Biochemist: The target is a YbaK/aminoacyl-tRNA synthetase-associated domain-containing protein from Nitriliruptoria.

Target sequence: MDPRFANTAAFCAEYGYTMGQSANCILVVAKTGPPAYSANLVQATRRLDVNRTVRRLMGVRKASFASPEETVEVTGMLTDGVTPFGLPDALPIHIDEPILDLDQVIVGGGSRALKILVDPEVFARMPGVKVVAELSRPGAA

Starting minibinder: MSERFSFRPGKFKIIIFAGDNEIHIEFDPDNPGKKIPVTFRRGRERREEELSYEEAIELLRRLIA

Structural biologist: All structures and binding outcomes here are computed, not measured.

Biochemist: The binder's loop residue R4 hydrogen-bonds to the target backbone at G86, L87, P88, D89, L91 and P127, and lies against I93 and M126. Briefly, what is the expected effect of R4H?

Structural biologist: Binding is expected to stay about the same, so the starting design remains our baseline. Histidine keeps the bonds to target G86, L87 and P88 and still touches I93, which may be enough.

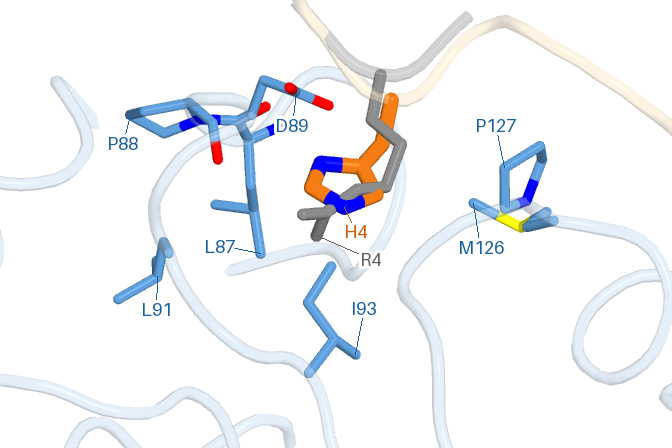
R4H beside target L87, P88, D89, L91, I93, M126 and P127, with the old side chain gray, the new one orange and target residues blue. Only one of the repeated predictions is pictured each time, with dashes for its possible hydrogen bonds; the text follows the consensus of the predictions, so the two can differ.

Biochemist: Binder S2 hydrogen-bonds to target D89, and I64, in the binder's helix, touches target F85, G109 and I116. Is S2R+R4Q+I64Q a worse binder than the baseline?

Structural biologist: Yes, it is predicted to bind worse. The pose shifts, and neither R2 nor Q4 holds a steady contact, while Q64 bonds to the target's G109 backbone. Releasing the loop probably hurts, but no mutation is isolated.

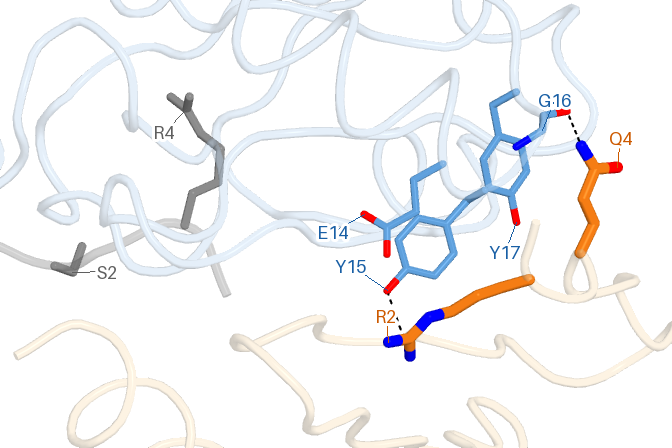
R4Q and S2R, with the old binder laid onto the new pose, and target E14, Y15, G16 and Y17.

Biochemist: Binder loop residue P9 only grazes target R125. If I drop P9G from the panel, do I miss a better binder?

Structural biologist: Yes, keep it; predicted binding improves, making it the baseline. Glycine also just grazes R125, while binder R8 trades its backbone bond there for contact with target P127. Added flexibility may let the loop settle.

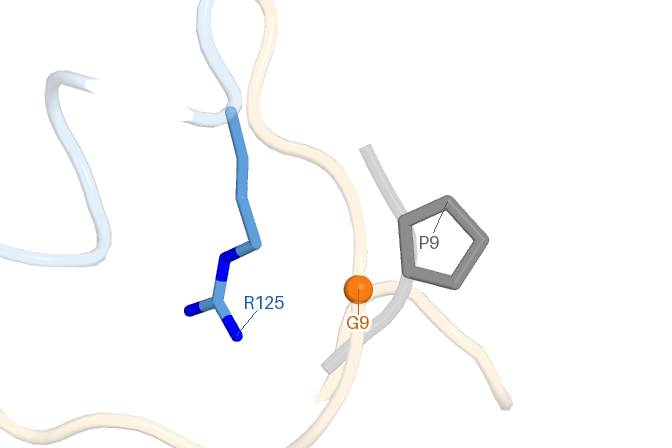
P9G near target R125.

Biochemist: Binder E3 rests against target G86, and A18, on the first strand, skims target A113 and L114. What should E3N+A18D do?

Structural biologist: It is expected to enhance binding, and both mutations carry forward. N3 hydrogen-bonds to the target's G86 backbone, while D18 forms a salt bridge with target R112 and contacts L114. Either could explain the gain.

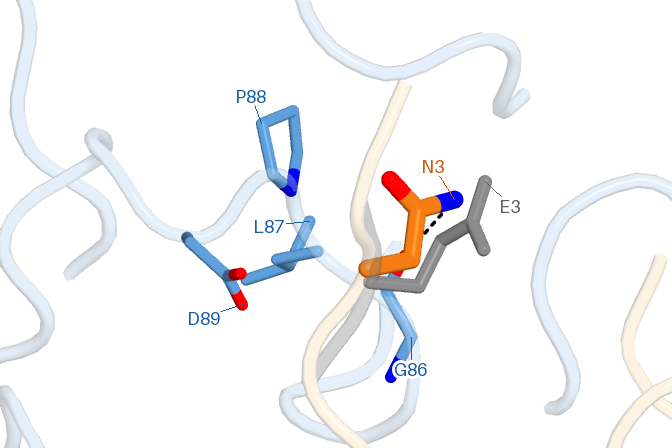
E3N beside target G86, L87, P88 and D89.

Biochemist: On that strand, binder F12 sits against target V122. Is binding worse after F12N?

Structural biologist: Yes, the prediction is worse. N12 still touches V122, but binder S6, F7 and R8 lose contacts with target M126 and P127. In this setting, the ring may help position the preceding loop.

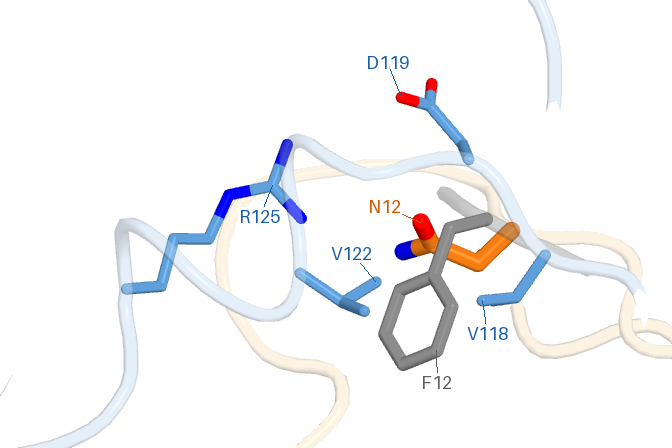
F12N with target V118, D119, V122 and R125.

Biochemist: Binder K13 hardly touches target L117, V118 and D119. Would skipping K13P mean missing an improvement?

Structural biologist: No, drop it; predicted binding declines. P13 makes little contact, and neighboring I14 loses target F85. Proline lacks an amide hydrogen and restricts the backbone, so it probably distorts the strand.

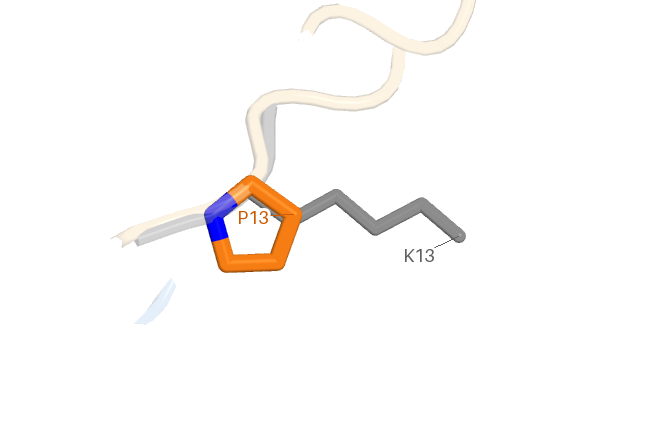
K13P, with no target residue close enough to be drawn.

Biochemist: Binder loop residue G10 brushes target R125. What effect is expected from G10A?

Structural biologist: Essentially none is predicted, and the baseline stands. Alanine brushes R125 too, so its methyl group seems tolerated without adding anything here.

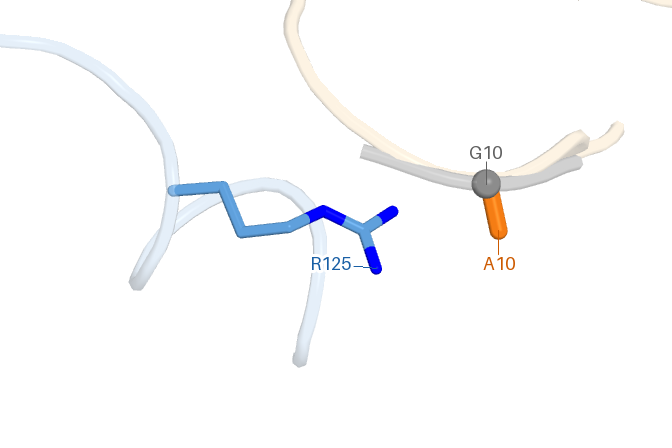
G10A near target R125.

Biochemist: Binder strand residue F17 nestles among target F11, Y15, K115 and L117, and pairs backbones with K115. Does F17A bind worse than the baseline?

Structural biologist: Yes, modelled binding weakens. The backbone bond survives, but alanine packs only against target F11. A methyl group is probably too small to cover this partly aromatic patch.

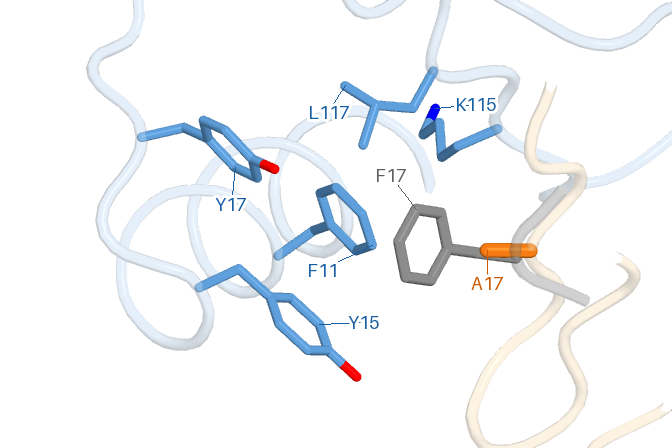
F17A with target F11, Y15, Y17, K115 and L117.

Biochemist: I'm tempted to drop R4Y+K13S, which replaces the binder's extensively hydrogen-bonded arginine and its lightly touching lysine. Would I miss a better candidate?

Structural biologist: No, binding is predicted to decline. Y4 only skims target G86 through D89, S13 remains peripheral, and binder I14 loses target F85 and V118. Losing arginine's bonds is a plausible cause, though K13S may contribute.

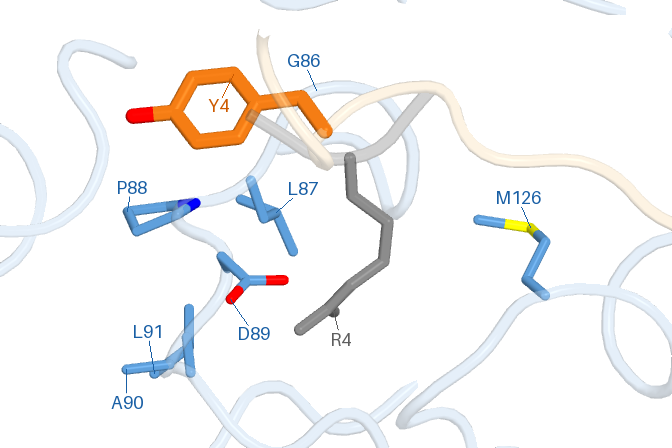
R4Y beside target G86 through L91 and M126.

Biochemist: Back to binder F17, on the patch around target F11 and Y15. What is the expected effect of F17I?

Structural biologist: It is expected to diminish binding. Like alanine, isoleucine keeps target F11 and the K115 backbone bond but loses the other packing. Hydrophobicity alone seems insufficient without the ring's reach and flat face.

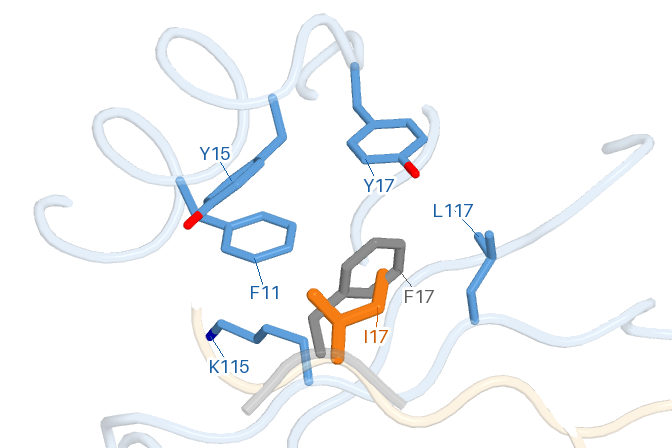
F17I with target F11, Y15, Y17, K115 and L117.

Biochemist: Binder F5 touches target F85 and G86, and binder L63 bonds through its backbone to target R112. Changing both along with F17, is F5Y+F17S+L63I worse?

Structural biologist: Yes, it is computed to bind worse. Y5 bonds to the target's G86 backbone but leaves F85, S17 keeps only what alanine does, and I63 just grazes target L114. The missing ring at 17 is a likely contributor.

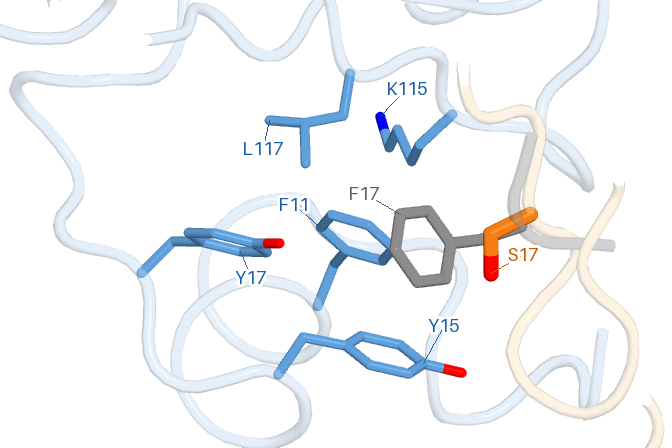
F17S with target F11, Y15, Y17, K115 and L117.

Biochemist: Binder F12 touches target V122, binder D18 pairs with target R112, and R41, on the binder's third strand, has no steady contact. Do I lose a better binder by omitting F12N+D18A+R41K?

Structural biologist: No, drop it; predicted binding falls sharply. N12 adds a bond to target R125, but the loop contacts with target M126 and P127 suffer again. A18 loses the salt bridge, and K41 stays unengaged. The losses may compound.

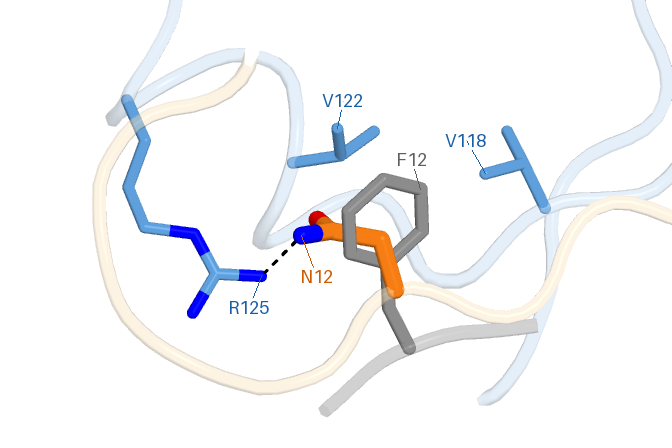
F12N with target V118, V122 and R125.

Biochemist: Binder S2 bonds to target D89, and binder strand residue I14 meets target F85 and V118. What should S2D+I14F do?

Structural biologist: It is expected to weaken binding, although F14 adds contact with target I116. D2 keeps the backbone bond to D89 but loses the side-chain bond. Repulsion between the aspartates or crowding by the ring could be responsible.

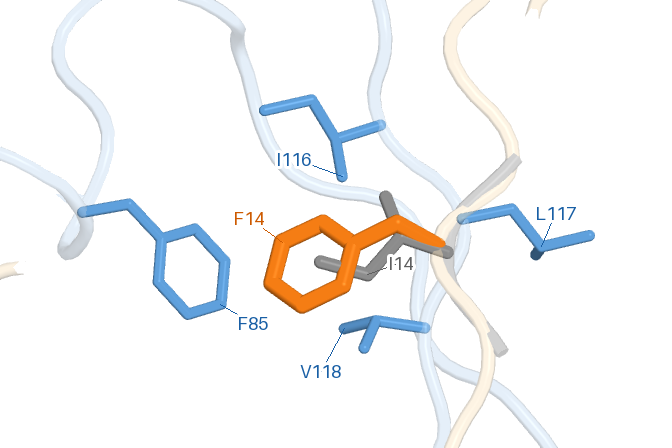
I14F with target F85, I116, L117 and V118.

Biochemist: In the binder, M1 has no steady contact, G10 brushes target R125, and F12 rests on target V122. Is M1Q+G10A+F12N worse than the baseline?

Structural biologist: No, it is predicted to bind better and becomes the baseline. N12 now lies against target D119 and hydrogen-bonds to its backbone. Q1 grazes target D89, and A10 grazes target E121 and R125. Since F12N alone is unfavorable, its companions may help it reach this new partner.

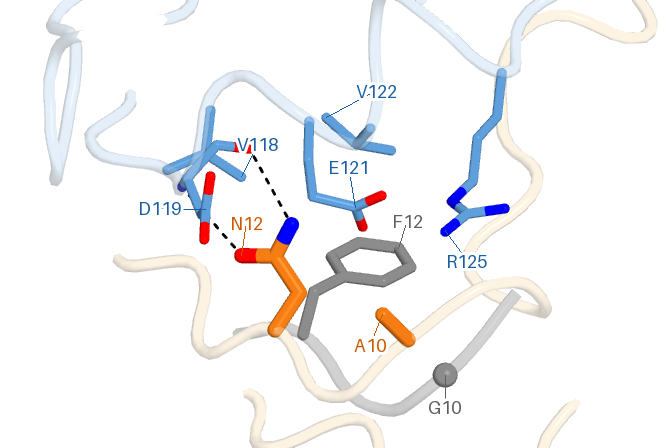
F12N and G10A with target V118, D119, E121, V122 and R125.

Biochemist: With binder A10 scarcely touching target E121 and R125, would I miss an improvement by skipping the reversal, A10G?

Structural biologist: No, predicted binding declines, so alanine stays. G10 still brushes R125, but binder N12 loses target D119 and binder F7 loses target V118. Alanine, neutral alongside F12, probably favors a loop shape that positions N12.

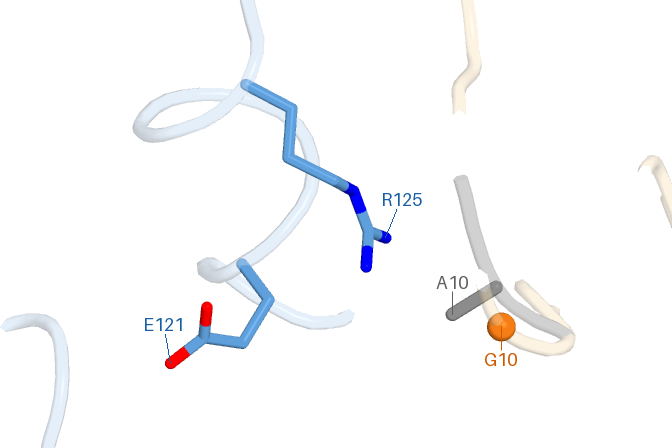
A10G near target E121 and R125.

Biochemist: Binder F5 contacts target F85 and G86, while binder I64 contacts target F85 and I116 and bonds through its backbone to S111. What is expected of F5Y+I64Q?

Structural biologist: Binding is expected to diminish greatly. Y5 keeps its packing, whereas Q64 exchanges isoleucine's contacts for bonds to the target backbone at F85 and G109. Binder I14 also loses F85. A polar amide probably suits this hydrophobic patch poorly, though I64Q isn't isolated.

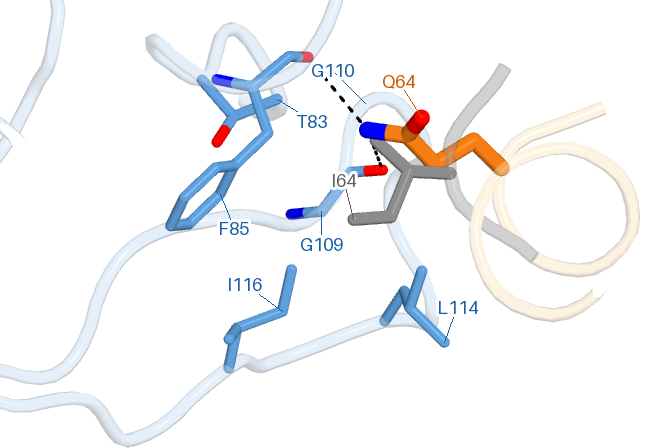
I64Q with target T83, F85, G109, G110, L114 and I116.

Biochemist: Binder F17 lies against target F11, Y15 and K115, and E22, on the binder's second strand, skims Y15. Is F17N+E22M a worse binder?

Structural biologist: Yes, far worse by prediction. The binder can't be placed reliably, so there are no new contacts to interpret. Losing the ring would fit the other F17 results, but E22M may share the blame.

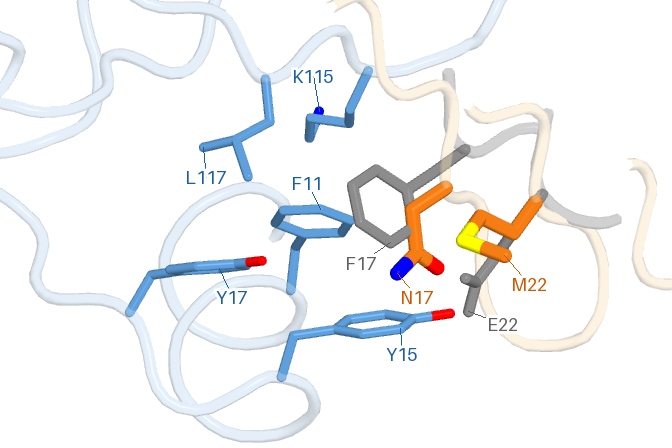
F17N and E22M laid onto the earlier design's pose, with target F11, Y15, Y17, K115 and L117.

Biochemist: Binder R4 bonds to the target loop around D89, binder F7 covers target F85, V118 and V122, and binder K13 grazes target L117 and V118. Would dropping R4N+F7R+K13R cost me a better candidate?

Structural biologist: No, drop it; predicted binding declines steeply. The binder shifts, N4 and R7 make no stable contact, and R13 stays marginal. Shortening residue 4 while putting a charge on a hydrophobic surface probably dislodges the loop.

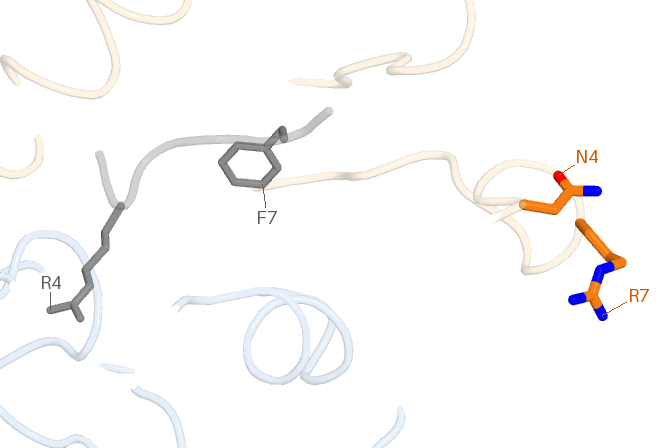
R4N and F7R, with the old binder laid onto the new pose and no target residue close enough to be drawn.

Biochemist: Which design comes out best overall?

Structural biologist: The one carrying M1Q+E3N+P9G+G10A+F12N+A18D. It is predicted to bind far better than the start, with a confidently modelled interface.

Final sequence: QSNRFSFRGAKNKIIIFDGDNEIHIEFDPDNPGKKIPVTFRRGRERREEELSYEEAIELLRRLIA

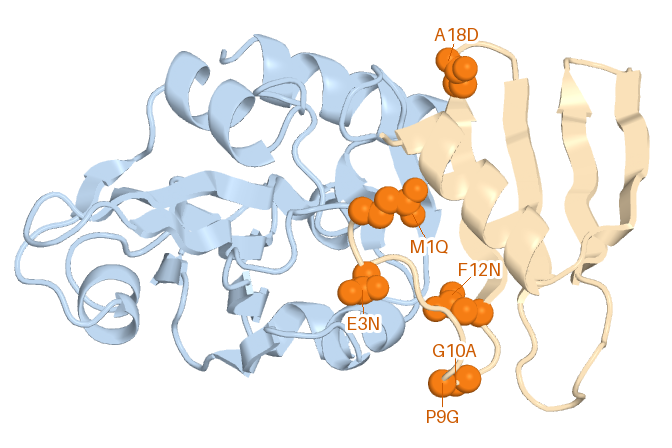
The final complex, with the target pale blue, the binder pale orange and side chains that differ from the start as orange spheres.

Biochemist: What does this target want from a binder?

Structural biologist: The predictions favor a strand whose I15 and F17 pair backbones with target L117 and K115, with an aromatic ring at 17 reaching target F11 and Y15. They favor hydrophobic side chains at binder 5, 7, 14 and 64, gathered around target F85. Arginine at binder 4 bonds to the target backbone around D89, and histidine does about as well in the starting design.

They also favor glycine at binder 9, and asparagine at 12 when supported by alanine at 10. Binder N3 and D18 help as a pair, although the D18 salt bridge is absent from the final model. They argue against proline at 13 and smaller, nonaromatic residues at 17. From combined mutations only, they also discourage glutamine, asparagine or tyrosine at 4, and polar or charged replacements at 7 and 64.